A nanobody against an SgcJ/EcaC family oxidoreductase

The target is a bacterial SgcJ/EcaC family oxidoreductase: MSETKEAGVRAAIQAFHKAFDDGFTGPAEYATEDWNHINPYGGRDRGREATLKTVRQVHQTFLKGTTDTIEDMDIRFATTDVAVATVISVMSPFTSPDGVKHGVERHIRTFVVTKRGDRWLIMQDHNTTIVDLSR

The starting nanobody, numbered sequentially rather than by an antibody scheme, is: EVQLVESGGGLVQPGGSLRLSCAASGFTFSNLDASWVRQAPGKGLEWVSYISSDGSKINYADSVKGRFTISRDNSKNTLYLQMNSLRAEDTASYYCARFPERDFFKFVWGQGTLVTVSS

The predicted pose of the binder on its target:
Amino acid sequence: MSETKEAGVRAAIQAFHKAFDDGFTGPAEYATEDWNHINPYGGRDRGREATLKTVRQVHQTFLKGTTDTIEDMDIRFATTDVAVATVISVMSPFTSPDGVKHGVERHIRTFVVTKRGDRWLIMQDHNTTIVDLSR
Amino acid sequence: EVQLVESGGGLVQPGGSLRLSCAASGFTFSNLDASWVRQAPGKGLEWVSYISSDGSKINYADSVKGRFTISRDNSKNTLYLQMNSLRAEDTASYYCARFPERDFFKFVWGQGTLVTVSS
Repeated sequence: MSETKEAGVRAAIQAFHKAFDDGFTGPAEYATEDWNHINPYGGRDRGREATLKTVRQVHQTFLKGTTDTIEDMDIRFATTDVAVATVISVMSPFTSPDGVKHGVERHIRTFVVTKRGDRWLIMQDHNTTIVDLSR
Repeated sequence: EVQLVESGGGLVQPGGSLRLSCAASGFTFSNLDASWVRQAPGKGLEWVSYISSDGSKINYADSVKGRFTISRDNSKNTLYLQMNSLRAEDTASYYCARFPERDFFKFVWGQGTLVTVSS
């Protein structure tokens, strides 16, 4: 039982990161229709349709060709049907629209994953860029 | 409704000049950073130039430094790109983009204006 539900949560999160690397061109079957997406700058997209519109645009422009590779995943179950996962990932370099060159960045992302029917689906993700605090 | 409308593109010979304009409406342009980006046929998007909301910071891609000048007139909600010494490799659709200083994921861009540099 726990191996089956953990596998479902892991599969949804892995599908999200595969979609990232593919520029979010697919229909986002790993996410709920009411998916909330929060970017590292505090911007929020409410709903799967709005999220796909935004992420496809950035992945067709300044994030084109970038990857976001999972480095670590910690899954906790709040209930039998709700998981909270923490994922650390490594994002490849890009140039932002202000001309700033970003090297390799590490991100920490919280996923809220819920069981809908027989599938585990992402209902929310919240990304934060990991920064060097020695400055 | 937020809109960005580029104009000023056209056909020009190598060595020539064009001035692009971008008219902004439906938002407070003076509070936002802005950029010019371009897309050559069959290629990915290339960043060209950036100007901060108050005009105090300006950056250019190496490929255009010394030839292009970005400016803005916040009283007219307009962004400009003066393009001099144009080359064939400058052929592209040019788009203006605006974004909040701290959230470039929320950028908006227009429909573009085509610049063709050809003999």

All structures and outcomes here are computed predictions, untested by experiment.

The starting design serves as the template until a mutant improves on it. The first mutant changes phenylalanine 99 to asparagine and phenylalanine 107 to arginine, both in the binder's CDR3 loop. Phe99 rests on the target's Pro97 and Asp98, while Phe107 lies against its Thr61 and Phe62 and makes a backbone hydrogen bond to its Gln57. Together the edits greatly weaken predicted binding. No reliable pose emerges, plausibly because polar side chains replace two packing rings, although their separate effects are unresolved.

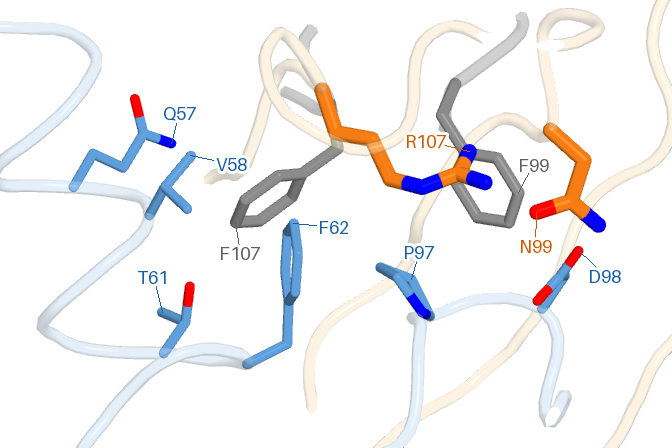
Phenylalanine 99 to asparagine and phenylalanine 107 to arginine, with old side chains gray, new ones orange, and target residues including Thr61, Phe62, Pro97 and Asp98 blue. Dashes in these pictures mark polar contacts in a single prediction; the text counts only contacts that most of the models share.

The next mutant changes tyrosine 50 to lysine in CDR2 and arginine 102 to leucine in CDR3. Tyr50 leans on target Asp98, and Arg102 only grazes target Tyr41. Applied to the template, the pair strongly disfavors modelled binding. The binder cannot be placed with confidence. Lysine could in principle pair with Asp98, but the ring's packing may matter more, and the leucine may share the blame.

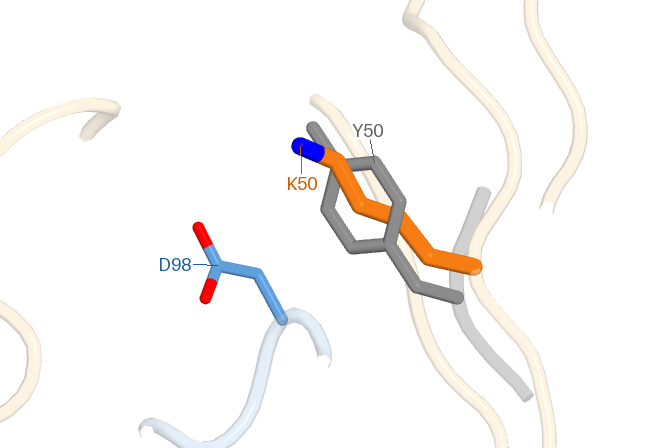
Tyrosine 50 to lysine, beside target Asp98.

Changing glutamate 101 to arginine reverses the charge of a CDR3 residue that has no steady contact with the target. The binder ends up with better predicted binding, and this mutant becomes the template. Arg101 makes no steady contact either, so contacts do not explain the gain.

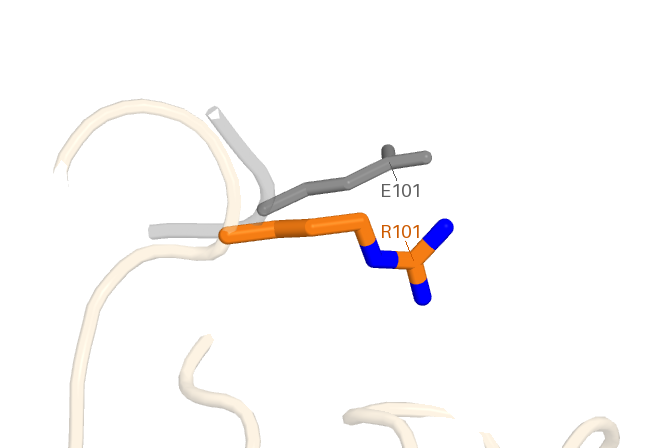
Glutamate 101 to arginine, with no target residue near enough to draw.

Aspartate 103 to glycine removes a CDR3 side chain that hydrogen-bonds to the target's Asn39 and sits against its Tyr41. The edit sharply weakens computed binding. It leaves no dependable pose, probably because the hydrogen bond and packing help anchor the loop.

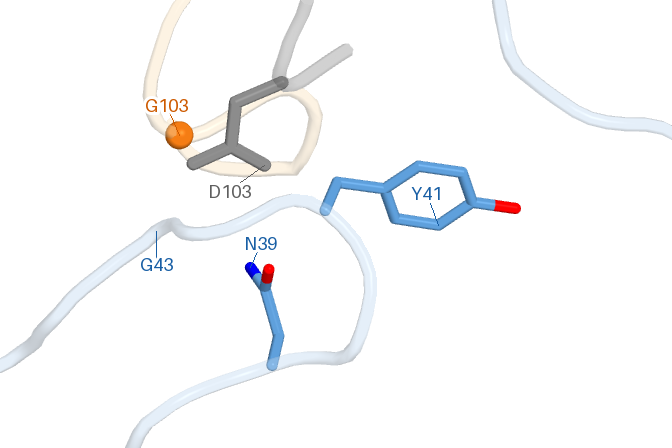
Aspartate 103 to glycine, near target Asn39, Tyr41 and Gly43.

Another mutant combines phenylalanine 99 to glutamine with phenylalanine 105 to valine. Phe99 covers target Pro97 and Asp98, and Phe105, also in CDR3, nestles among the target's Tyr41, Val58, Leu63, Phe94 and Pro97. In the template, these edits are predicted to disfavor binding heavily. The complex has no trustworthy arrangement. Valine may be too small for that hydrophobic cluster, but its effect cannot be separated from the glutamine's.

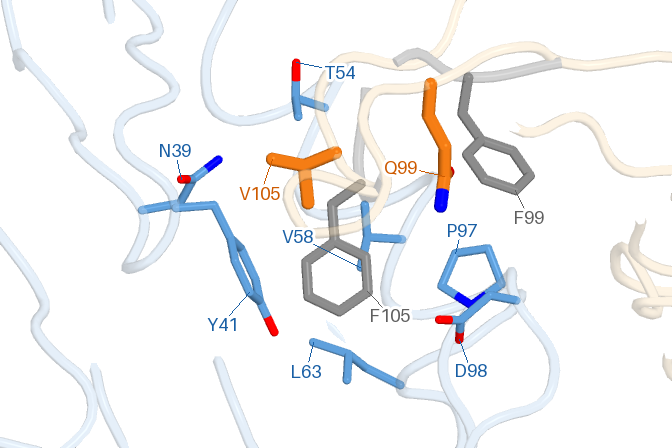
Phenylalanine 99 to glutamine and phenylalanine 105 to valine, with target residues including Tyr41, Val58, Leu63 and Pro97.

Serine 35 to methionine replaces a CDR1 residue that hydrogen-bonds to the backbone of target Pro97. The binder is expected to end up binding far worse. Met35 touches Pro97 without that bond. The binder's Trp47 and Tyr50 also gain contact with Pro97, but Trp47 leaves target Asp98 and binder Trp109 leaves target Thr61. The longer side chain appears both to cost a polar anchor and to shift the surrounding fit.

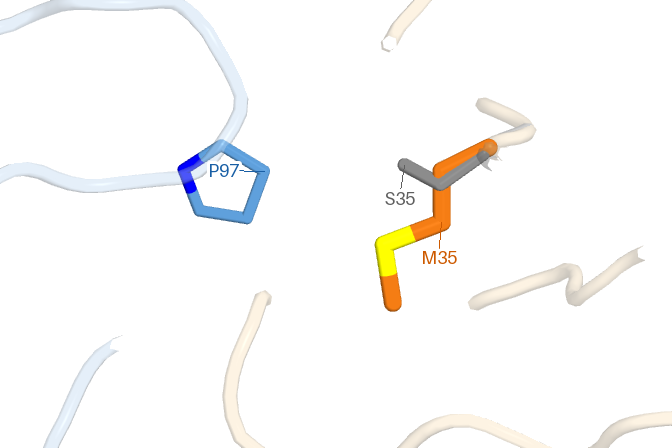
Serine 35 to methionine at target Pro97, with the old binder laid onto the new pose.

Aspartate 103 to glutamine puts a longer, neutral side chain where the binder meets target Asn39 and Tyr41. This greatly weakens predicted binding. Gln103 gives up both partners and lies against target Gly43, which suggests that polarity alone cannot replace aspartate's reach or charge.

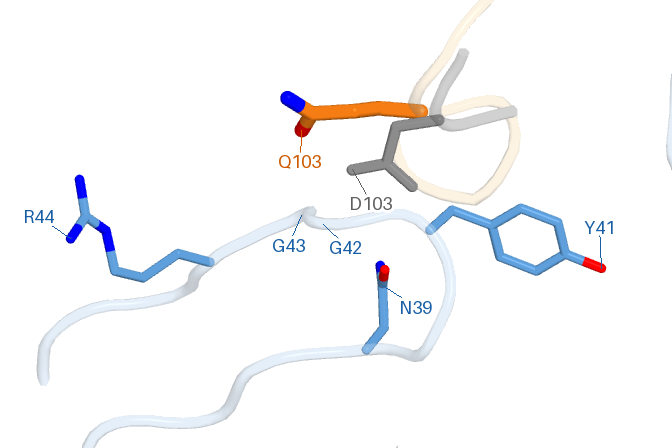
Aspartate 103 to glutamine, with target residues including Asn39, Tyr41 and Gly43.

Phenylalanine 99 to histidine sets a smaller, more polar ring in place of the one on target Pro97 and Asp98. Applied to the template, it strongly disfavors computed binding. His99 keeps Pro97 but trades Asp98 for target Phe62. The binder's Asn59 and Phe104 gain contacts with Asp98, while its Trp47 loses that residue and its Ser35 loses the bond to Pro97. An aromatic ring alone seems insufficient to hold this target loop in position.

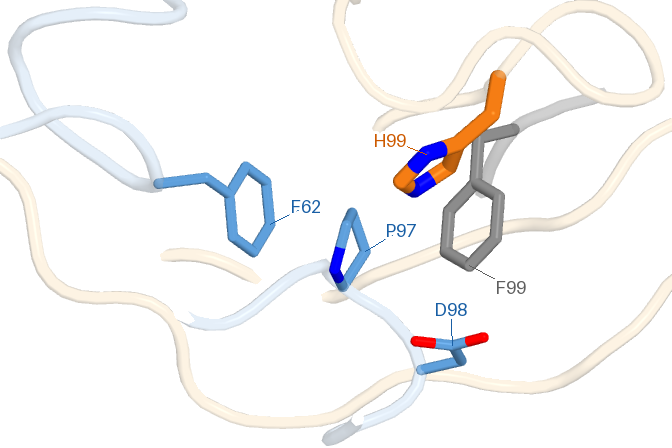
Phenylalanine 99 to histidine, beside target Phe62, Pro97 and Asp98.

Phenylalanine 99 to glycine removes the side chain facing target Pro97 and Asp98 altogether. The modelled binder ends up binding much worse. No convincing pose is found, consistent with a need for a large nonpolar ring here.

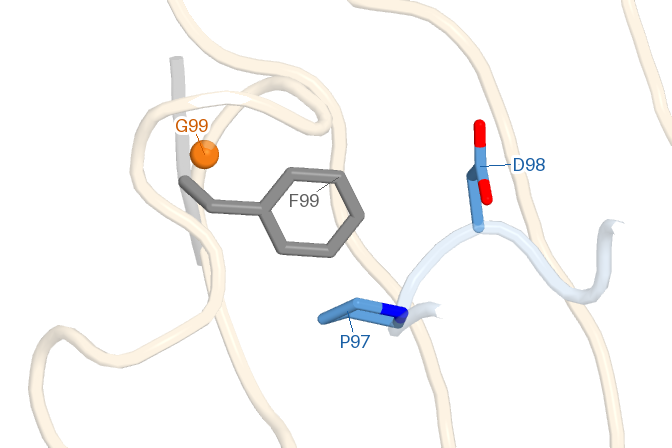
Phenylalanine 99 to glycine near target Pro97 and Asp98, with the mutant laid onto the earlier design's pose.

Aspartate 103 to phenylalanine exchanges the acidic partner of target Asn39 and Tyr41 for a hydrophobic ring. The edit severely weakens predicted binding, and the binder's placement becomes uncertain. The ring cannot reproduce the hydrogen bond to Asn39, a likely cause shared with the glycine and glutamine mutants.

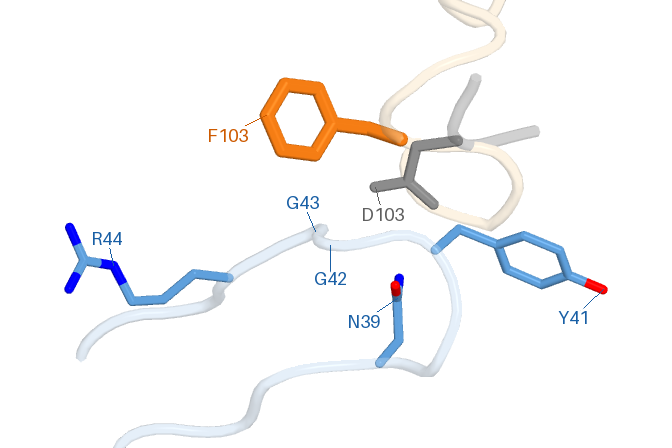
Aspartate 103 to phenylalanine, with target residues including Asn39, Tyr41 and Gly43.

Phenylalanine 104 to tyrosine and phenylalanine 105 to tyrosine add a hydroxyl to each of two adjacent CDR3 rings. Phe104 touches the target's Tyr41, Ser96 and Pro97, and Phe105 occupies the hydrophobic cluster around its Val58 and Leu63. In the template, the pair disfavors modelled binding. Tyr104 adds a hydrogen bond to target Asp98, as does binder Asn59, but Tyr105 moves from the target's Leu63, Phe94 and Pro97 toward its Asn39, Pro40 and Thr54. Binder Lys106 also loses its bond to the backbone of target Arg44. The cluster may tolerate a hydroxyl poorly, though neither edit is tested alone.

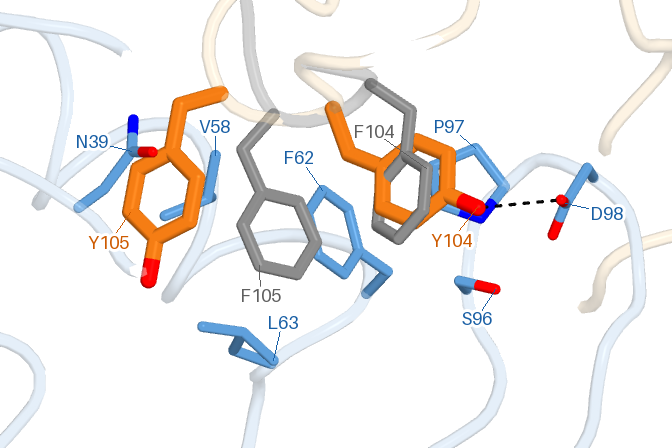
Phenylalanines 104 and 105 to tyrosine, with target residues including Asn39, Val58, Leu63, Pro97 and Asp98.

The next mutant changes phenylalanine 104 to proline and lysine 106 to arginine. Phe104 lies on target Tyr41, Ser96 and Pro97. Lys106 forms a salt bridge with the target's Asp45, bonds to its Arg44 backbone and touches its Thr54. The binder ends up with better computed binding, and both edits join Arg101 in the template. Pro104 rests on target Pro97 and Asp98, and binder Phe105 gains contact with Ser96. Arg106 keeps the salt bridge and bonds instead to the backbone of target Gly43. Proline restricts the backbone and may hold CDR3 in a suitable shape.

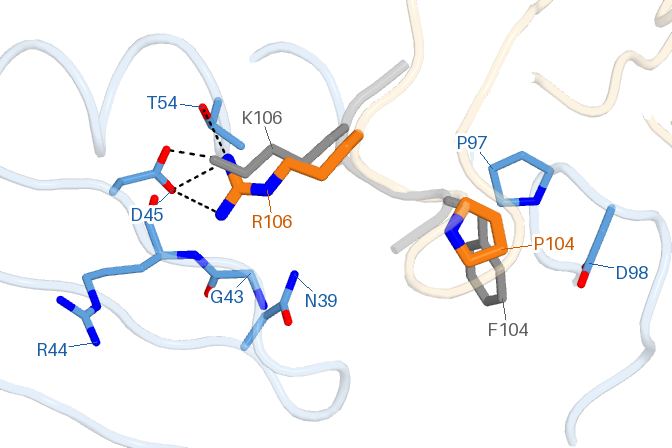
Phenylalanine 104 to proline and lysine 106 to arginine, with target residues including Gly43, Asp45, Pro97 and Asp98.

Arginine 106 to lysine reverses one of those edits, at the residue bonded to target Gly43 and Asp45. It leaves predicted binding about unchanged, and the template keeps arginine. Lys106 retains the salt bridge and touches Gly43 without the hydrogen bond, while binder Pro104 picks up target Tyr41. Either positive residue seems adequate, which points to proline as the main source of the preceding gain.

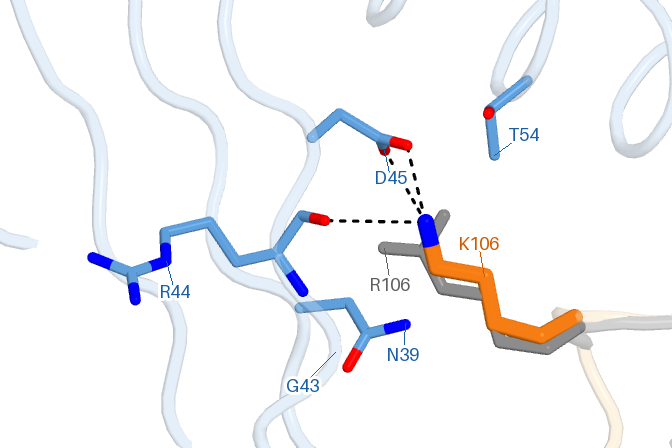
Arginine 106 to lysine, with target residues including Gly43, Arg44 and Asp45.

Phenylalanine 29 to serine alters a CDR1 residue with no lasting target contact. Applied to the template, it favors modelled binding and is carried forward. Ser29 likewise has no steady partner on the target. Binder Pro104 gains contact with target Tyr41, but the same contact brings no evident benefit in the previous mutant, so the cause remains unclear.

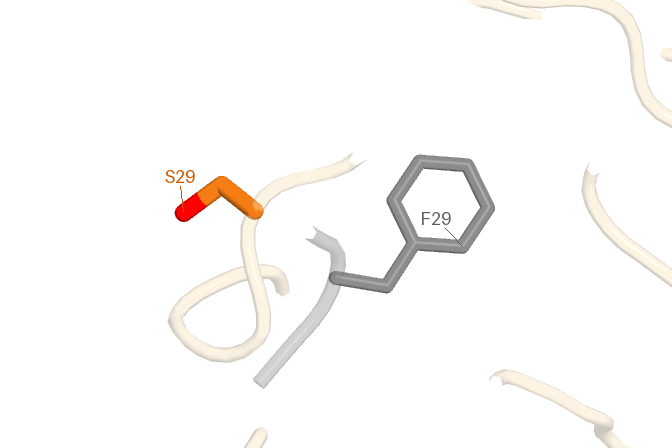
Phenylalanine 29 to serine, with no target residue close enough to show.

Aspartate 103 to serine offers a short hydroxyl side chain in place of the carboxylate beside target Asn39 and Tyr41. The binder is predicted to end up binding far worse, and the template stands. Ser103 loses the bond to Asn39 and only brushes Tyr41. Binder Pro104 slips off target Asp98, although binder Phe105 gains target Phe62. Serine probably lacks the reach or charge that the site needs.

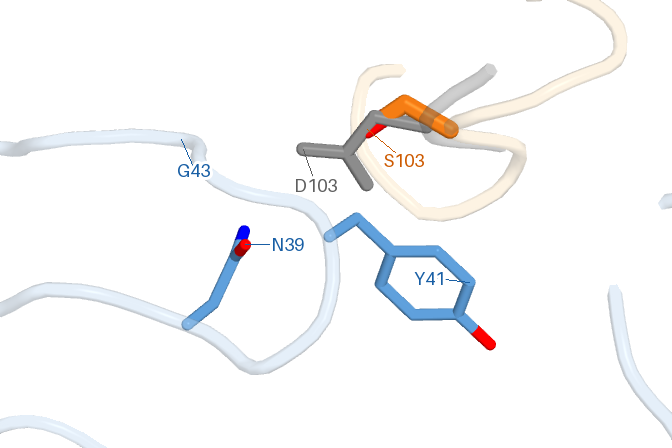
Aspartate 103 to serine, near target Asn39, Tyr41 and Gly43.

The best design carries phenylalanine 29 to serine, glutamate 101 to arginine, phenylalanine 104 to proline and lysine 106 to arginine. It is predicted to bind far better than the start, with a confidently modelled interface.

Its sequence is: EVQLVESGGGLVQPGGSLRLSCAASGFTSSNLDASWVRQAPGKGLEWVSYISSDGSKINYADSVKGRFTISRDNSKNTLYLQMNSLRAEDTASYYCARFPRRDPFRFVWGQGTLVTVSS

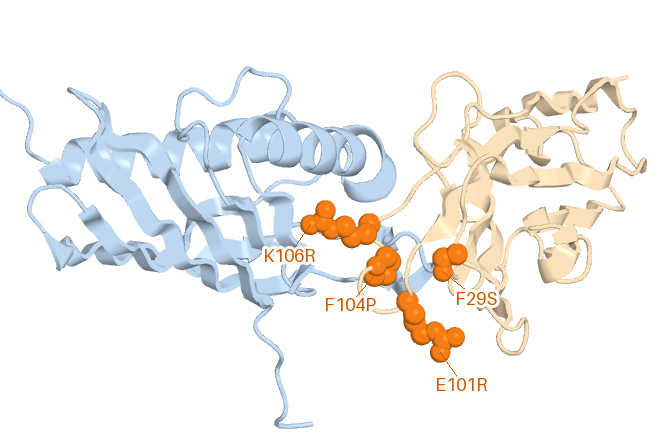
The whole final complex, with the target pale blue, the binder pale orange and the side chains that differ from the start as orange spheres.

Against this target, the predictions favor a binder that holds the Pro97 and Asp98 loop with a nonpolar phenylalanine ring at position 99 and a small hydrogen-bonding serine at 35. They favor aspartate at 103 for target Asn39, proline at 104, and either arginine or lysine at 106 for target Asp45. Binder Arg101 and Ser29 also help, despite making no steady contact.

The rest of the modelled interface is largely aromatic. Binder Phe105 fills the hydrophobic cluster, Phe107 covers target Thr61 and Phe62, and Tyr50 meets target Asp98, although the case for keeping these three rests on paired edits. The framework's Val37, Leu45, Trp47 and Trp109 add packing that no edit tests directly. The predictions argue against replacing Asp103, making position 99 smaller or more polar, adding bulk at 35 and, less certainly, shrinking Phe105 or giving it a hydroxyl.